# Side-chain changes in a minibinder against Brucella suis methylglyoxal synthase

The target was methylglyoxal synthase from Brucella suis biovar 1, an enzyme that converts dihydroxyacetone phosphate to methylglyoxal.

Target sequence: MTQRLRIALIAHDQKKDDMVAFARAHEQALSRYDIVATGTTGGLIQDACPSLNIHRVKSGPLGGDQQIGAMIAEGTVEVLIFFIDPLSPLPHDVDVKALTRLGSVYDIPMALNRATAEKLVRALD

Starting minibinder, 66 residues: SNMTPRERRNLRILQRVVEKEGLTSEAARQVIAEARALAERGEWDGLLFMEALERLTALAAEQLRQ

Predicted structure:
């Protein structure tokens, strides 16, 4: 049994529609991987993309970002795609610095917007 | 080589972005060369990966407008 690369998909509230559109546009490519997503975003993606293998952690307000951070630290999440809202993040939105610091420390590929995420996904084997 | 397995994988990903986007400019070559040099000196991290990927993405957009 071959272990598949696990990719985290996370979005601030005002970027969730963009994340769902991204996942729909790249469903075939993403189907090669295991996906972990926060609860709300994961549900929206699963509804739109039935073929994806999605593991849903808690929603962001309930600590889903901390669960994903732990997976980065454990080495079980190896790519982070996290659509941030740089202009008007909501108070309950996932802490960008906390997750990107973990991605930096553990040296995983990261993309913070759709344009770079598209280049990243196409470059994954 | 001086690079860790993750640094090597991340550099390969950046190289594949160059290939898949057909980037031929000196600026794209410099992004790759700098990434390799930083990794070989032990100065590479995931934030530098993000910066390199964003730069290649901008170069790809710029090339399409040409």
């Amino acid at each position: 049994m071959t272990q598949r690369l696990r990719i985290a998909l996370i979005a601030h509230d005002q970027k969730k529609d963009d994340m769902v559109a991204f996942a729909r546009a790249h469903e075939q490519a993403l189907s090669r991987y295991d996906i972990v997503a926060t609860g709300t975003t994961g549900g929206l993606i699963q509804d739109a993309c039935p073929s994806l293998n999605i593991h849903r952690v808690k929603s962001g307000p309930l600590g889903g970002d901390q669960q994903i951070g732990a997976m980065i630290a454990e080495g079980t999440v190896e790519v982070l795609i996290f659509f941030i809202d740089p202009l008007s993040p909501l108070p309950h939105d996932v802490d960008v610095k906390a997750l990107t610091r973990l991605g930096s420390v553990y040296d995983i590929p990261m993309a913070l917007n759709r344009a770079t995420a598209e280049k990243l996904v196409r470059a994954l084997d | 080589s001086n690079m860790t397995p993750r640094e090597r994988r991340n550099l390969r990903i950046l190289q594949r972005v160059v290939e898949k986007e057909g980037l031929t400019s000196e600026a794209a070559r410099q992004v790759i060369a700098e990434a390799r040099a930083l990794a070989e000196r032990g100065e590479w991290d995931g934030l530098l990966f993000m910066e390199a990927l964003e730069r290649l993405t901008a170069l790809a957009a710029e090339q399409l407008r040409q």

The site centred on a target loop, D107 to N113, and its flanking helices, where nonpolar residues such as P109, M110 and L120 lay among charged ones such as D107, K119 and R122. The binder faced it with helices 1 and 3 and the loop preceding helix 3. All structures and outcomes described here were computed, and none was measured experimentally.

## Trial 1: E7Q

E7Q came out ahead of the starting design in the prediction and became the current lead. In binder helix 1, E7 had placed a negative charge near target D107, whereas the neutral glutamine only grazed it. Relief of repulsion probably explained the gain, which came even though binder N10 and W44 each lost a hydrogen bond to D107.

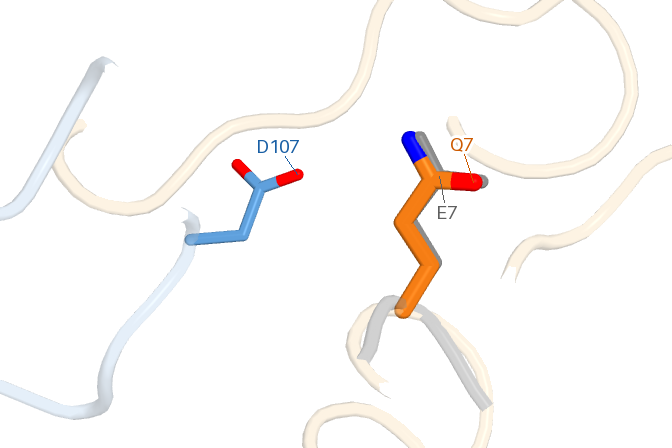
E7Q beside target D107, with the old side chain in gray, the new one in orange and target residues in blue. Dashes in these pictures mark polar contacts in a single prediction; the text follows the consensus of the predictions, so the two can differ.

## Trial 2: N10L

N10L fell far behind the current lead in the prediction. The helix 1 asparagine had hydrogen-bonded to the backbone of target D107 and rested against P109, and the variant could not be placed reliably. Leucine is similar in size but lacks the amide, suggesting that the polar contact mattered.

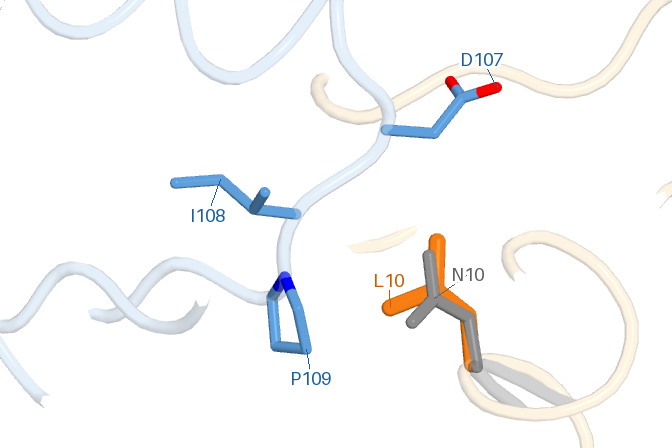
N10L laid onto the earlier pose, with target D107, I108 and P109.

## Trial 3: W44H and E54Y

Together, W44H and E54Y came out far behind in the prediction. In the binder loop, histidine packed against target D107, which tryptophan had only brushed, and binder N10 regained a hydrogen bond to D107. On helix 3, E54 had lightly touched target N113 and T116, while tyrosine found no stable partner. These contacts did not explain so large a setback.

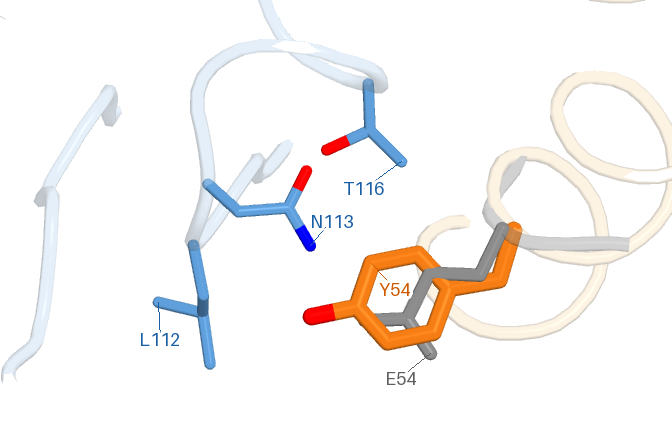
E54Y with target L112, N113 and T116.

## Trial 4: V17E and D45N

The prediction put the pairing of V17E and D45N far behind. V17 in helix 1 had packed against target K119, and D45 in the binder loop had hydrogen-bonded to target S104. No dependable binding arrangement emerged. Glutamate may have spoiled the nonpolar packing, or asparagine may have suited the serine less well, but the effects could not be separated.

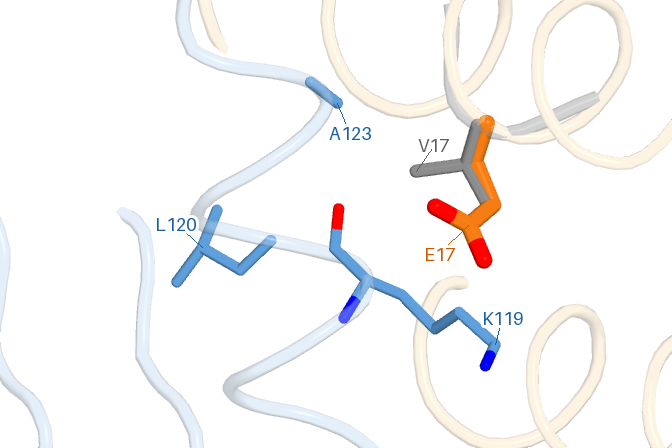
V17E superimposed on the earlier pose, with target K119, L120 and A123.

## Trial 5: W44L and M50S

W44L with M50S came out ahead in the prediction, and both joined E7Q in the current lead. Leucine in the loop, like tryptophan, scarcely reached target D107. On helix 3, serine kept methionine's contact with target M110 but not with L112.

Elsewhere, binder Q7 gained a hydrogen bond to target D107, binder R9 gained one to the backbone of target E78, and binder D45 packed against target S104, while the binder's G46 backbone lost its bond to D107. The smaller side chains may have let the binder settle differently, although neither change could be credited alone.

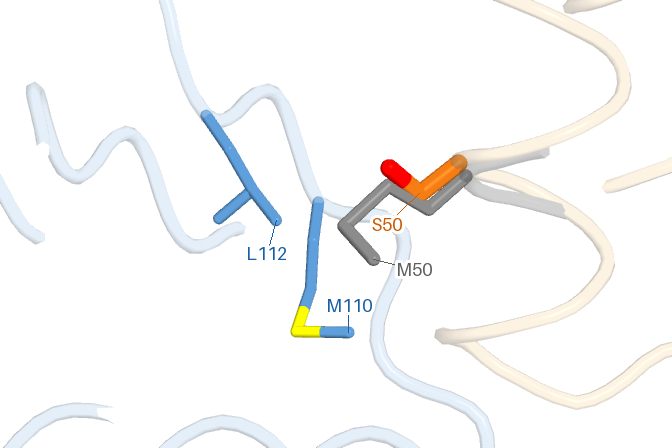
M50S with target M110 and L112.

## Trial 6: D45R and E54L

Combining D45R and E54L left the design far behind in the prediction. Binder D45 had hydrogen-bonded to and packed against target S104, and binder E54 had leaned on target T116. The variant's position on the target was uncertain. A bulky charge reversal in the loop, the loss of a polar group on helix 3, or both could have been responsible.

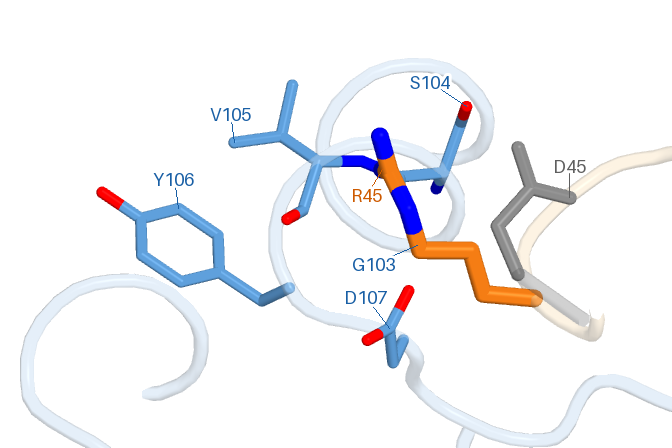
D45R laid onto the earlier pose, with target residues G103 to D107.

## Trial 7: K20R

K20R came out about level with the current lead in the prediction and was not kept. The helix 1 lysine had packed against target R122, whereas arginine hydrogen-bonded to that residue's backbone. Either long, positive side chain seemed to be accommodated, and the new bond brought no evident advantage.

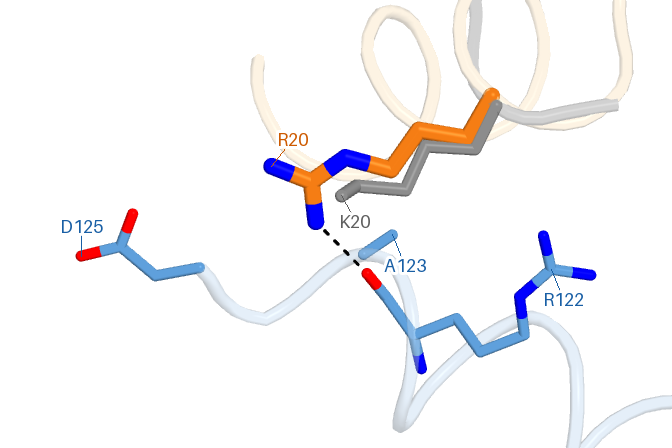
K20R with target R122, A123 and D125.

## Trial 8: L53V

With L53V, the design dropped far behind in the prediction. L53 had extended from helix 3 to target A111 and T116, and no reliable complex was modelled with valine. The shorter, β-branched side chain probably could not fill the same space, and it is also less favorable in a helix.

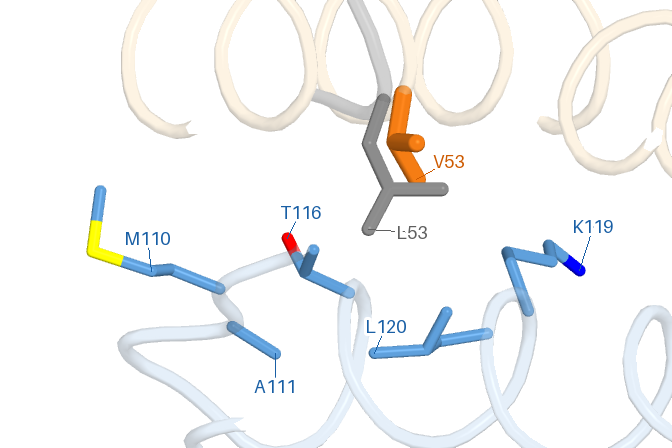
L53V with target M110, A111, T116, K119 and L120.

## Trial 9: E21D

E21D moved ahead in the prediction and was carried into the current lead. The helix 1 glutamate had formed salt bridges with target K119 and R122, while aspartate kept only the bridge and packing with K119. Meanwhile, binder I13 gained contact with target L120, and binder E54 gained a hydrogen bond to target N113. The shorter acid may have allowed a better fit across the site, outweighing the lost bridge.

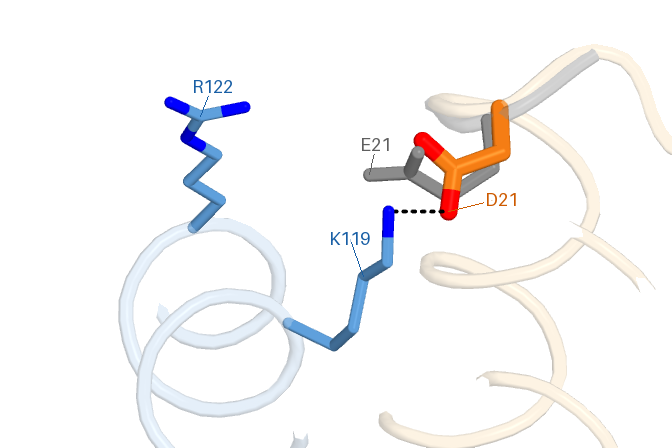
E21D with target K119 and R122.

## Trial 10: L59A

L59A finished far behind in the prediction. L59 in helix 3 had made no persistent contact with the target, so interface contacts did not explain why the variant lacked a dependable placement. The leucine may have supported the binder's own fold.

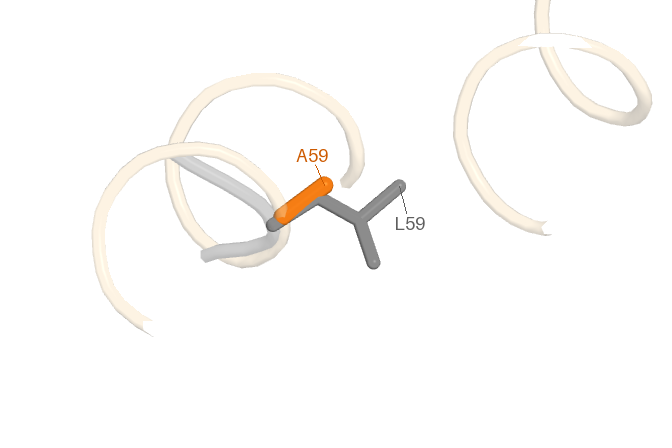
L59A laid onto the earlier pose, with no target residue near enough to draw.

## Trial 11: I13S

In the prediction, I13S came out far behind the current lead. From helix 1, isoleucine had nestled against target P109, L120 and L124, whereas the serine variant had no well-defined binding mode. A small polar side chain presumably left this hydrophobic patch poorly covered.

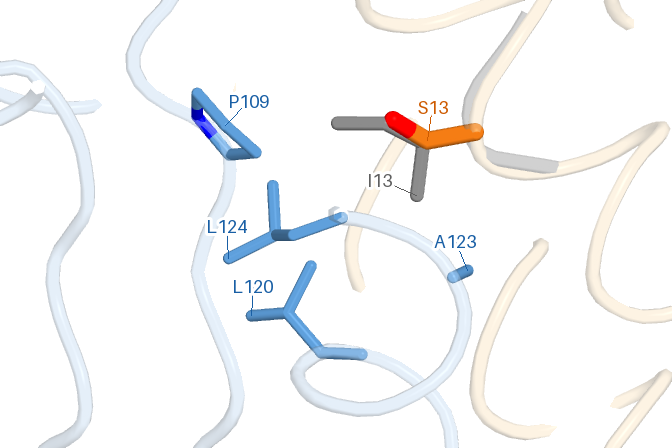
I13S superimposed on the earlier pose, with target P109, L120, A123 and L124.

## Trial 12: N10S and G46L

The variant carrying N10S and G46L landed far behind in the prediction. Binder N10 had engaged target P109 and the D107 backbone, while G46 in helix 3 had shared a backbone-to-backbone hydrogen bond with target G103. The new complex was too uncertain to interpret. Serine may have been too short, or leucine too bulky, and the trial isolated neither.

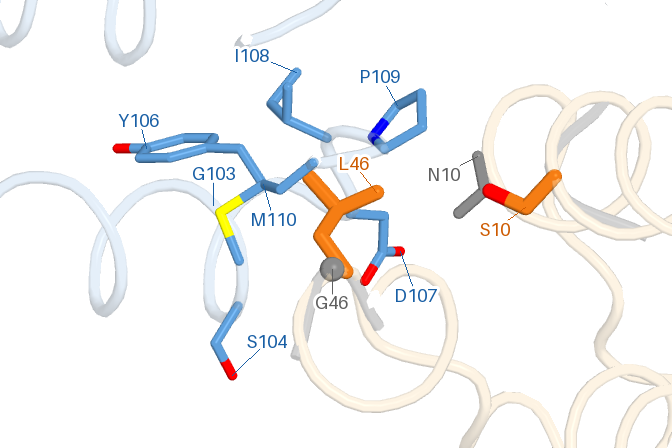
G46L and N10S laid onto the earlier pose, with target residues including G103, S104, D107 and P109.

## Trial 13: G46V

G46V came out far behind in the prediction. Glycine had brought the binder backbone against target G103, and with valine no convincing placement remained. This single change suggested that the close approach left little room for a side chain, a reading also consistent with the variant containing G46L.

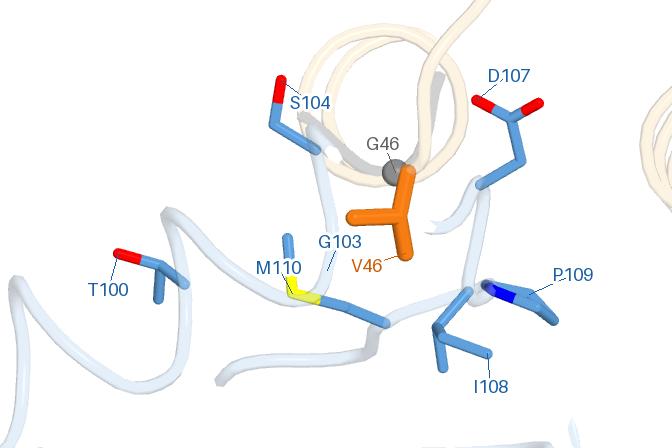
G46V laid onto the earlier pose, with target residues including T100, G103, S104 and D107.

## Trial 14: R16Y

The prediction placed R16Y far behind. R16 in helix 1 had hydrogen-bonded to the backbone of target A123 and lain against A123 and D125. The tyrosine variant could not be positioned with confidence. A rigid, neutral ring was probably a poor substitute for a flexible, positive donor near acidic D125.

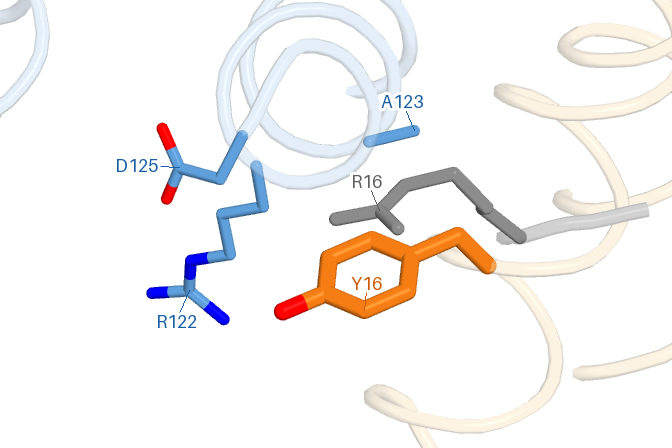
R16Y superimposed on the earlier pose, with target R122, A123 and D125.

## Trial 15: E54H

E54H ended far behind the current lead in the prediction. The helix 3 glutamate had hydrogen-bonded to target N113 and packed against T116. The variant adopted a different pose, in which histidine hydrogen-bonded to target Q66 and D95 and touched Q66 and V94. Glutamate may have helped favor the original placement, which would also fit the paired trials containing E54Y and E54L.

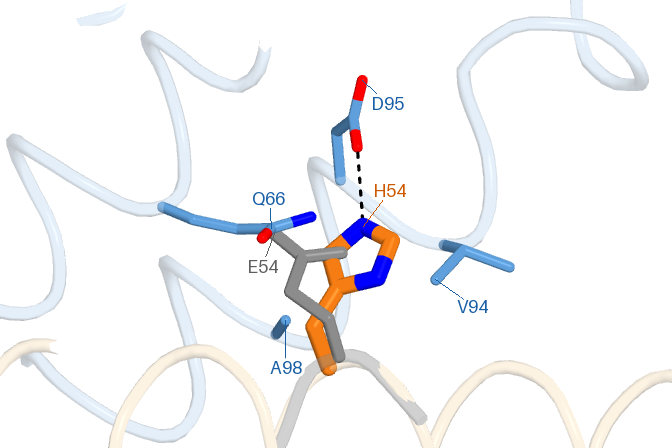
E54H with the old binder laid onto the new pose, showing target Q66, V94, D95 and A98.

## Trial 16: F49A

F49A put the design far behind in the prediction. The helix 3 phenylalanine had covered target P109 and L120, and no trustworthy arrangement was found with alanine. Removing the ring probably opened a gap over the hydrophobic patch shared with binder I13.

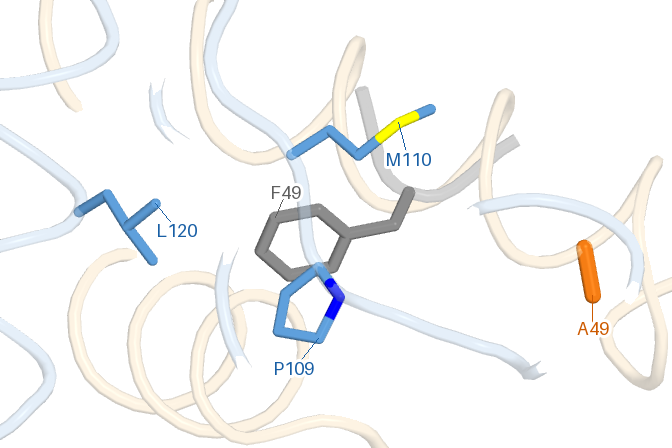
F49A laid onto the earlier pose, with target P109, M110 and L120.

## The design with E7Q, E21D, W44L and M50S

The best design overall carried E7Q, E21D, W44L and M50S. It came out far ahead of the start in the prediction, with a confidently modelled interface.

Final sequence: SNMTPRQRRNLRILQRVVEKDGLTSEAARQVIAEARALAERGELDGLLFSEALERLTALAAEQLRQ

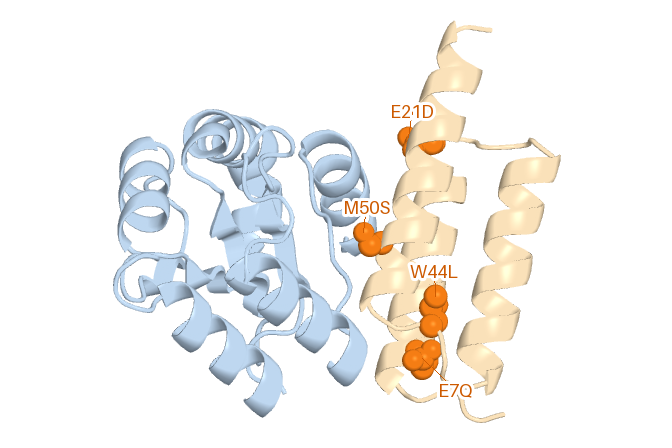
The whole final complex, with the target in pale blue, the binder in pale orange and the side chains changed from the start as orange spheres.

## What the predictions favored against this target

The predictions favored a hydrophobic centre with side chains of sufficient reach: binder I13 and F49 over target P109 and L120, and binder L53 against target A111 and T116. Shortening any of these was heavily penalized, as was trimming binder L59 outside the interface. Bulk was not favored everywhere, however. Glycine was preferred at binder position 46, where the backbones met, and the smaller L44 and S50 came out ahead as a pair.

Around that centre, the favored binder had a neutral amide at position 7 beside target D107, asparagine at 10 for the D107 backbone, arginine at 16 near target A123 and D125, aspartate at 21 for target K119, and glutamate at 54 near target N113. Position 20 accepted lysine or arginine. The predictions argued against an acid at position 7, against bulky side chains at 46, and against exchanging the polar contacts at 10, 16 and 54 for nonpolar or aromatic groups.